# Mutational analysis of a nanobody designed against an SMI1/KNR4 family protein

Target, an SMI1/KNR4 family protein from Flavobacteriales (possibly a single domain of it): MEKEKILLEKSKKFLQDVNRQYFENTFKIYAPQKVKDLNIDKFNFEVWETIVNVPDEQFGGQSPYFIFFRNDTLEPFMFHDSGAEGRTPNLEILQKNGKYEIGDEWKG

Starting binder, a 122-residue nanobody: QVQLQESGGGLVQPGGSLTLSCAASGYTSSIYWIGWFRQAPGKENEGVAAIFPRNGVTTYADSVKGRFTISRDNAKDTVYLRMNSLKPEDTAIYYCASGAGDPGSLSGTDYWGQGTQVTVSS

Predicted structure:
Amino acid sequence: MEKEKILLEKSKKFLQDVNRQYFENTFKIYAPQKVKDLNIDKFNFEVWETIVNVPDEQFGGQSPYFIFFRNDTLEPFMFHDSGAEGRTPNLEILQKNGKYEIGDEWKG
Amino acid sequence: QVQLQESGGGLVQPGGSLTLSCAASGYTSSIYWIGWFRQAPGKENEGVAAIFPRNGVTTYADSVKGRFTISRDNAKDTVYLRMNSLKPEDTAIYYCASGAGDPGSLSGTDYWGQGTQVTVSS
Repeated sequence: MEKEKILLEKSKKFLQDVNRQYFENTFKIYAPQKVKDLNIDKFNFEVWETIVNVPDEQFGGQSPYFIFFRNDTLEPFMFHDSGAEGRTPNLEILQKNGKYEIGDEWKG
Repeated sequence: QVQLQESGGGLVQPGGSLTLSCAASGYTSSIYWIGWFRQAPGKENEGVAAIFPRNGVTTYADSVKGRFTISRDNAKDTVYLRMNSLKPEDTAIYYCASGAGDPGSLSGTDYWGQGTQVTVSS
């Protein structure tokens, strides 16, 4: 409950900081156990996942954004935009001067 | 990794209905959608519909909205495309597909089935 509220608030802040519209009533949050079940590979730490739908003009009106958080810090570190044109990499989330920013491809 | 097998194609009259099935296995990440592309003779492949298994959201090409419904049976890892009000223009080879990129884009698609023919003709 407390962690989920923090993750929701930080997810909204990330989307707002990067100027991305989202449909607030579509948020879902998955605890580390459920994330491990489907995301097999690249995390050396426990991870929470939040999912929210965003507008998708390329195909079909809406698509999910996946935002991944470290369990130990509750900070977002990576996201995936399902609706971006072409091949969409997983991208880093950076923090600079109290704002979230989009970084380079997640190498991890 | 992901393995996709389609079934359910065939010949149907205009206005008729068909349901395609895609047996899928091996989802490797929550970010992968599963869906359908089609290719009519002499035309480019186009995305038809997709479903994101993690949160259940569905997307459709404008040409099929209101007529086609994509759904997923969580227990059997099977995705269905129910096609109603079929038109001759829907004649194509339909491919089950999966990927992490835009489901409307060939470059966003990582896995393909073999294809199943749908023919809408009187």

The site combined strand residues of the target, including Y30, E49, I51, P64, F66 and H80, with loops carrying F59, G60, S82 and R87. In the starting model, the binder's CDR1 lay against target F66 and H80, CDR2 stretched from target Y30 to F59, and CDR3 reached target F59, H80 and R87. Residues are numbered sequentially along each chain, without an antibody numbering scheme.

All structures and binding outcomes here were computed, and none was tested by experiment. Each round made one mutation in the baseline, the best binder up to that point.

## 1. G108->S

G108->S was predicted to improve binding. In CDR3, the glycine had only grazed target G86, whereas serine rested against target R87 and hydrogen-bonded to it through its own backbone. A small side chain probably gave a closer fit to this target loop. Binder F52 and A61 also gained contacts with target S63 and F59, respectively. The mutation entered the baseline.

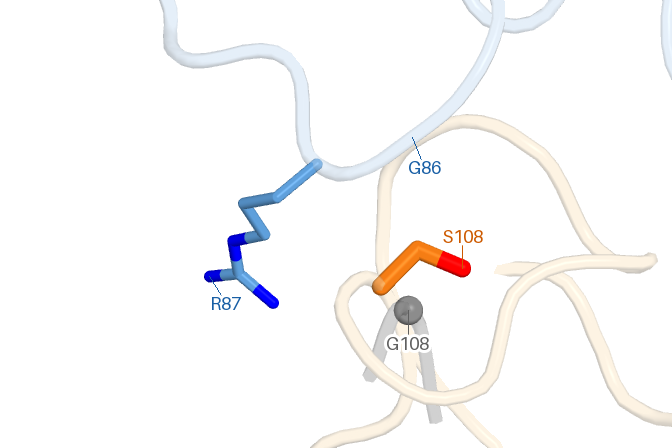
G108->S beside target G86 and R87, with the old side chain in gray, the new one in orange and target residues in blue. Throughout, dashed lines are the polar contacts of just the one model drawn; a bond that most other predictions lack is treated as absent in the text.

## 2. D102->Y

D102->Y made a far poorer predicted binder. The CDR3 aspartate had lain against target Q58, E85 and G86, sharing a backbone hydrogen bond with G86, but was close to the like charge of target D56. Tyrosine removed that charge, yet no reliable complex was modelled. Its ring was probably too large for the space between the target loops, and it was discarded.

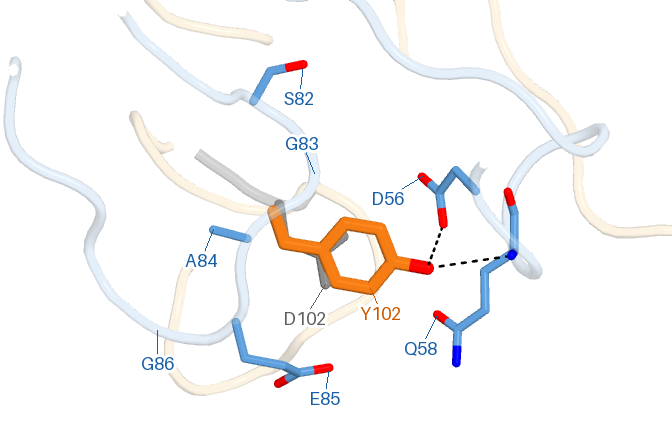
D102->Y with target D56, Q58 and S82 through G86.

## 3. T58->L

T58->L left predicted binding essentially unchanged. The CDR2 threonine had scarcely reached target Q62, and leucine made no persistent contact with the target. Small rearrangements elsewhere brought no net benefit, suggesting that this position contributed little. The baseline kept threonine.

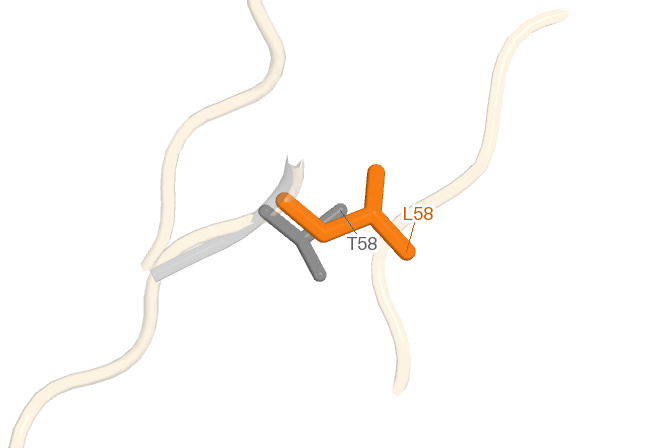
T58->L, with no target residue near enough to be shown.

## 4. R54->N

R54->N was strongly disfavored by the calculation. This CDR2 arginine had formed a salt bridge with target E49, lain along target Y30, L38, I51 and F66, and hydrogen-bonded to Y30 through its backbone. With asparagine, the binder could not be placed with confidence. The short, neutral side chain presumably replaced neither the charge nor the long nonpolar stem, and arginine stayed.

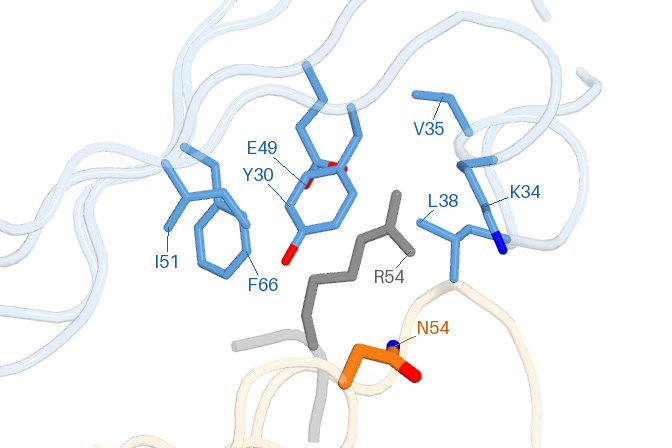
R54->N, with the variant overlaid on the earlier pose near target Y30, L38, E49, I51 and F66.

## 5. S108->M

S108->M was predicted to impair binding severely and was not adopted. Serine had sat against target R87, but the methionine variant had no dependable binding arrangement. The gain in round 1 therefore seemed to be no invitation to add bulk, and a long hydrophobic side chain may have crowded this polar loop.

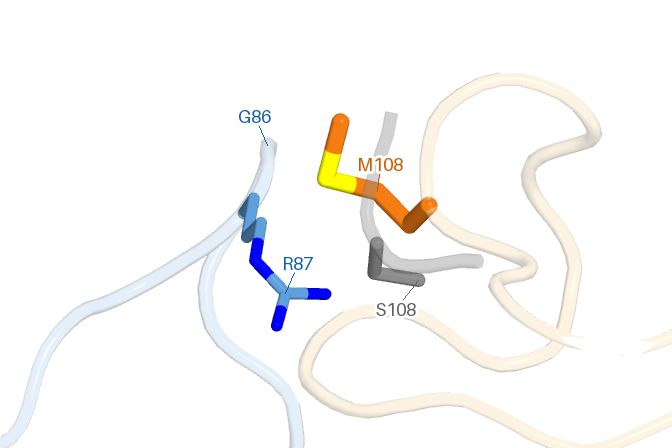
S108->M beside target G86 and R87.

## 6. P103->V

P103->V gave a much poorer predicted binder. The CDR3 proline had rested on target F59, and with valine the placement of the binder became uncertain. Because valine is nonpolar and similar in size, the loss suggested a role for the proline ring itself, perhaps in restraining the loop backbone. Proline was retained.

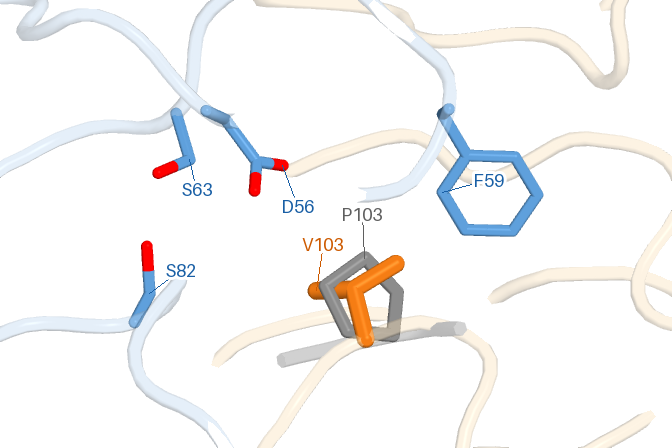
P103->V among target D56, F59, S63 and S82.

## 7. F52->T

The calculation heavily disfavored F52->T. The phenylalanine in CDR2 had covered target S63, P64 and S82, and no convincing complex emerged without it. Aromatic rings commonly stack well against proline, and the small, polar threonine probably could not supply that surface. The baseline was unchanged.

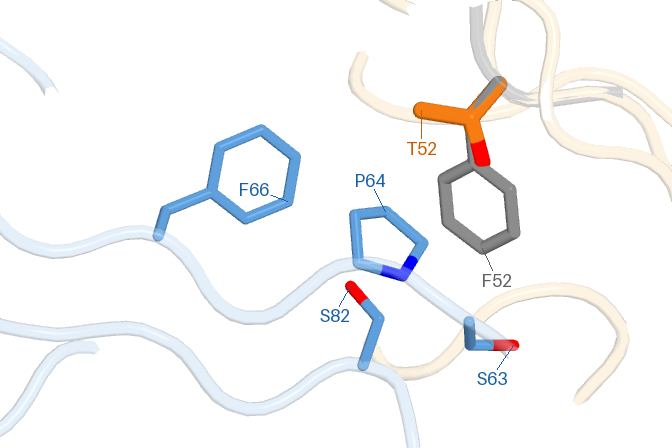
F52->T, with the variant overlaid on the earlier pose near target S63, P64, F66 and S82.

## 8. D102->S

D102->S produced a better predicted binder. Where aspartate had placed a negative charge near target D56, serine formed a hydrogen bond to it. The new residue also bonded to the backbone of target Q58, and its own backbone paired with those of target S82 and A84 in place of G86.

Tyrosine had also removed the charge, so the benefit probably required a side chain that was small as well as neutral. Binder R54 shifted too, losing close contact with target Y30 and I51 while gaining a hydrogen bond to target N39. S102 was carried forward.

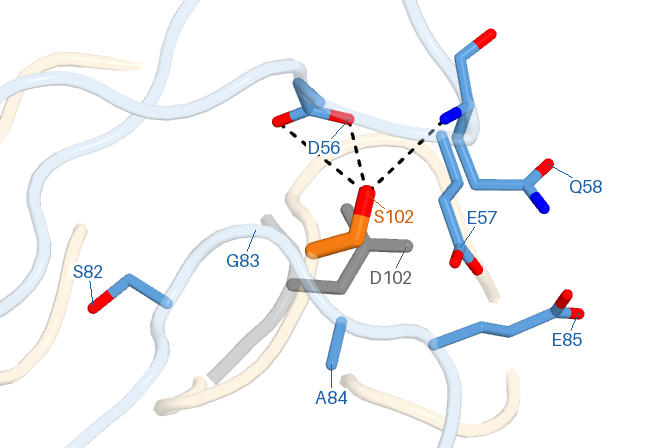
D102->S with target D56, Q58 and S82 through E85.

## 9. G104->F

G104->F was predicted to weaken binding greatly and was rejected. This CDR3 glycine had made only marginal contact with target Q58 and F59. Phenylalanine might in principle have stacked on F59, but the model yielded no trustworthy pose. The position may have lacked room, or the loop may have needed backbone angles that suit glycine.

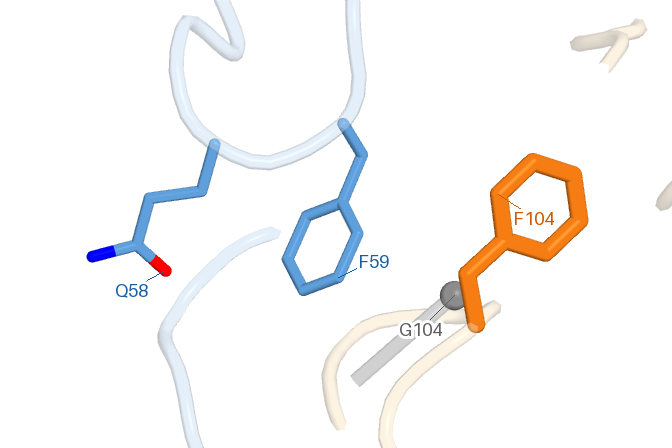
G104->F near target Q58 and F59.

## 10. N55->W

N55->W was disfavored by the calculation. The CDR2 asparagine had touched target I51 and P64, while tryptophan spread across target Y30, E49, I51 and F66 and hydrogen-bonded to E49. However, binder R54 lost its backbone bond to target Y30, and binder S30 lost its bond to target L38. The indole may have intruded on the surface used by R54, and asparagine was kept.

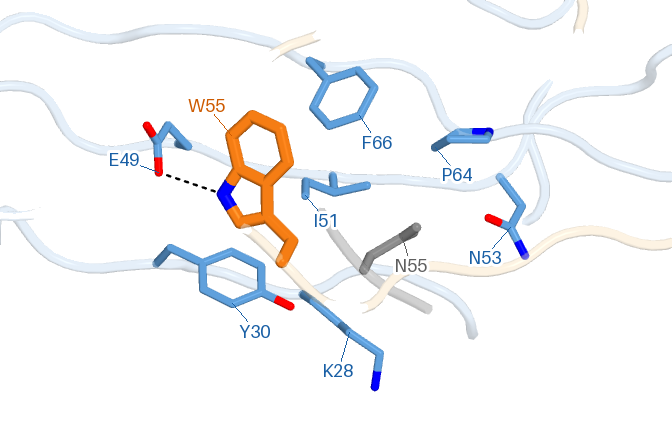
N55->W with target Y30, E49, I51, P64 and F66.

## 11. G104->S

G104->S yielded a markedly poorer predicted binder and was set aside. Serine hydrogen-bonded to target Q58 and lay against target F59, both of which glycine had merely brushed, and CDR1 rearranged its contacts. These changes did not explain the loss. Taken with round 9, the result suggested that even a small side chain disturbed the conformation of CDR3 here.

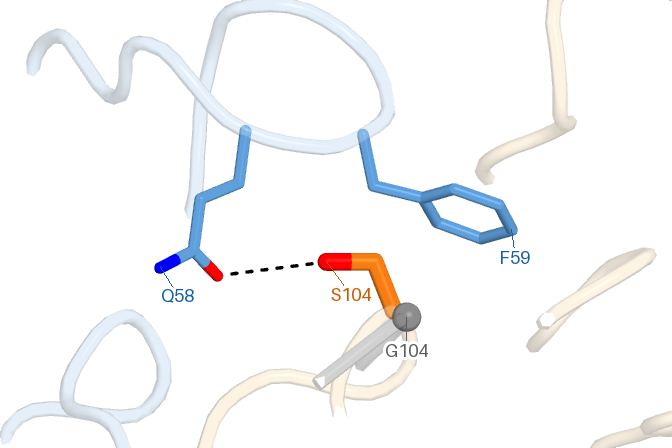
G104->S near target Q58 and F59.

## 12. F52->M

F52->M was predicted to impair binding sharply. Phenylalanine's contacts with target S63, P64 and S82 gave way to a complex that could not be modelled reliably. Methionine is large and hydrophobic but flexible, which suggested that the flat, rigid ring mattered. The mutation was dropped.

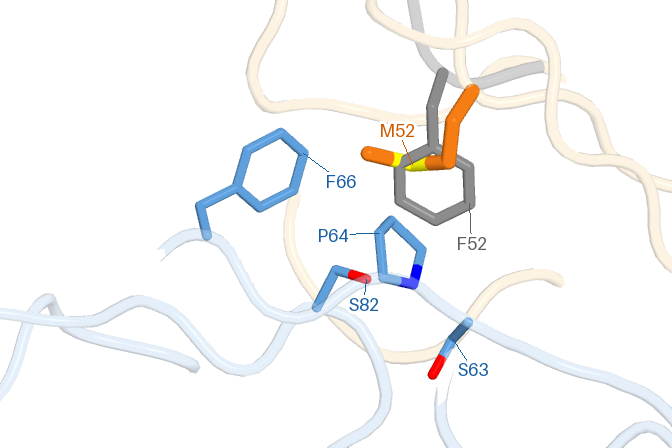
F52->M with target S63, P64, F66 and S82.

## 13. F52->I

F52->I was also a far poorer predicted binder, again without a credible pose, and F52 remained. The branched isoleucine apparently could not reproduce the fit over target S63, P64 and S82. Polar, flexible and branched replacements had now all fared badly, consistent with a need for an aromatic face.

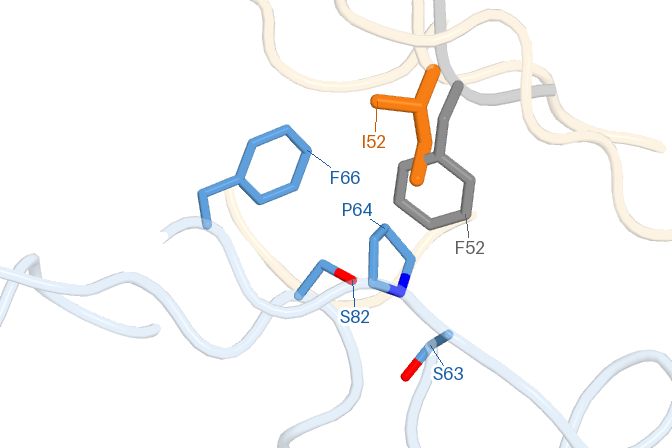
F52->I with target S63, P64, F66 and S82.

## 14. V57->L

V57->L was favored by the calculation and joined the baseline. The CDR2 valine had hardly reached target N53 and Q62, whereas the longer leucine settled against target Q62 and S63, plausibly closing a gap. CDR1 also rearranged: binder Y32 took over target F66 and H80 from binder I31, and binder S29 hydrogen-bonded to target D41. A similar shift had accompanied the loss in round 11, so it was unlikely to explain the gain alone.

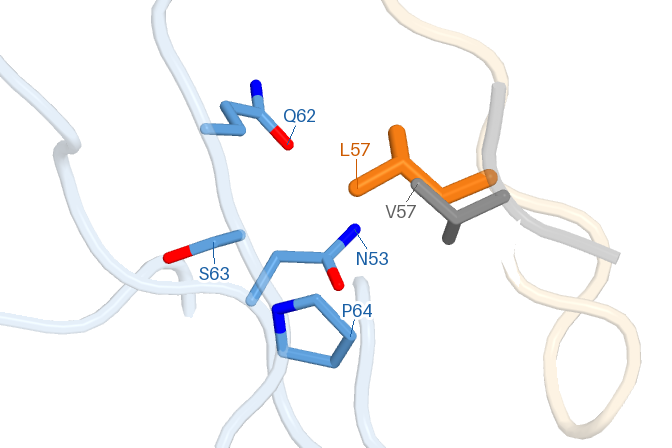
V57->L with target N53, Q62, S63 and P64.

## 15. R54->H

R54->H was predicted to impair binding substantially. Histidine preserved the backbone bond to target Y30 and touched target Y30, L38, E49, I51 and F66, but the salt bridge to E49 became a hydrogen bond. CDR1 also lost contacts with target D41 and F66. As both histidine and asparagine are shorter and largely neutral, arginine's charge and reach seemed the likely requirements, and it was retained.

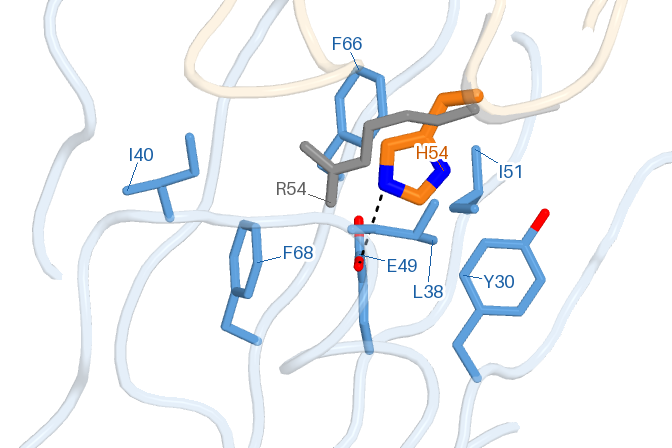
R54->H with target Y30, L38, I40, E49, I51 and F66.

## 16. P103->G

The calculation strongly disfavored P103->G. Proline's contact with target F59 vanished, glycine found no lasting partner, and the binder shifted. Binder Y32 and W33 gained contacts with target N90 and T88, respectively, but the backbone bonds from binder A100 to target H80 and from binder S102 to target S82 were lost. A more flexible CDR3 may have failed to hold these in register. The variant was discarded.

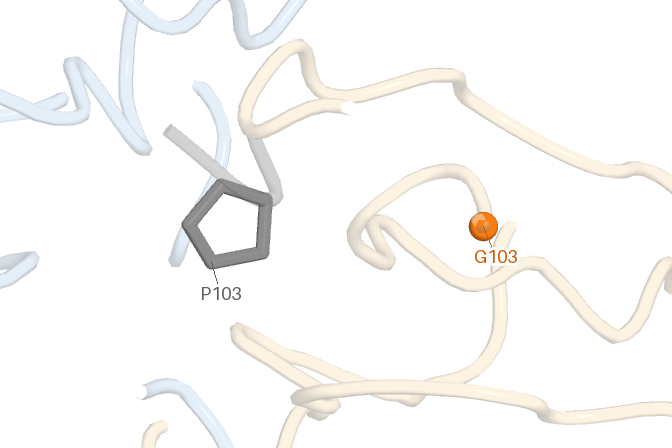
P103->G, with the old binder overlaid on the new pose and no target residue near enough to be shown.

## 17. S108->T

S108->T made a much poorer predicted binder despite adding only a methyl group. In this baseline, serine hydrogen-bonded to the backbone of target A84 and G86, while threonine merely touched G86. Binder S102 and S107 also lost their bonds to target A84 and G86, respectively. As with methionine, the extra bulk probably spoiled a tight fit, so serine stayed.

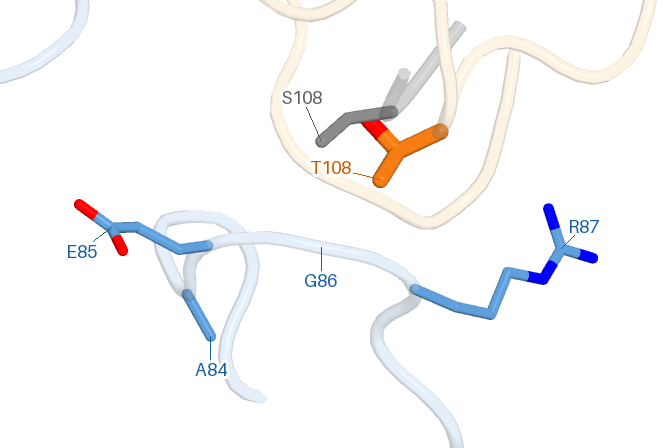
S108->T with target A84 through R87.

## 18. P103->Y

P103->Y was predicted to impair binding, though less than valine or glycine had. Tyrosine maintained contact with target F59, while binder S29 lost its bond to target D41 and binder Y32 left target F66 and H80. An aromatic ring may have partly replaced proline's surface without supplying its backbone restraint. The mutation was not kept.

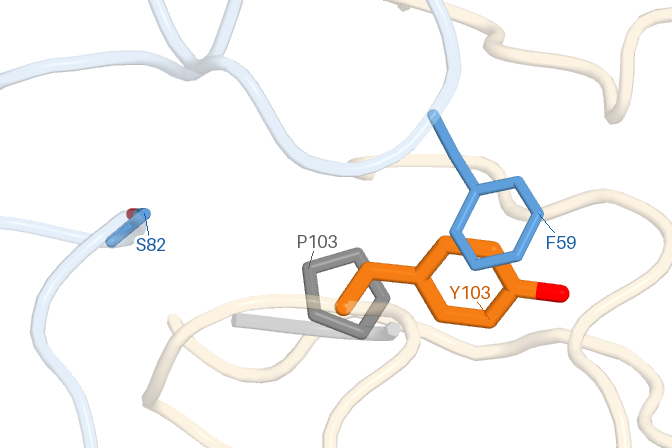
P103->Y with target F59 and S82.

## The resulting design

The best design was the baseline established in round 14, carrying V57->L, D102->S and G108->S. It was a far better predicted binder than the starting nanobody, and its interface was modelled with confidence.

Final sequence: QVQLQESGGGLVQPGGSLTLSCAASGYTSSIYWIGWFRQAPGKENEGVAAIFPRNGLTTYADSVKGRFTISRDNAKDTVYLRMNSLKPEDTAIYYCASGAGSPGSLSSTDYWGQGTQVTVSS

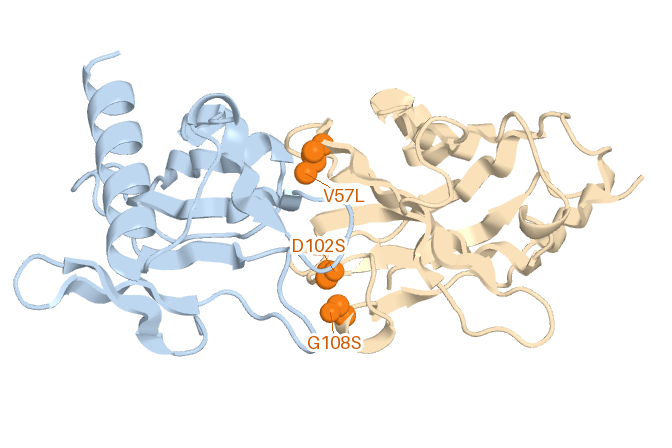
The final complex, with the target in pale blue, the binder in pale orange and the side chains that differ from the start as orange spheres.

## What the predictions favored at this site

In CDR2, the predictions favored a long, positively charged arginine at position 54 to pair with target E49, and an aromatic phenylalanine at 52 over target P64 and S82. Leucine at 57 extended the interface to target Q62 and S63, while asparagine was preferred to bulky tryptophan at 55. Leucine at 58 made no appreciable difference. Binder S29, Y32 and T59 also contacted the target but were never varied.

In CDR3, the predictions favored small, neutral serines at 102 and 108, able to hydrogen-bond with the backbone of the target loop from S82 to G86. They also favored proline at 103 against target F59 and glycine at 104, probably in part for loop shape. The changes to avoid were a negative charge near target D56, bulk at binder 102, anything larger than serine at 108, a side chain at 104, and replacement of binder F52, R54 or P103, even when the substitute appeared to make more contacts.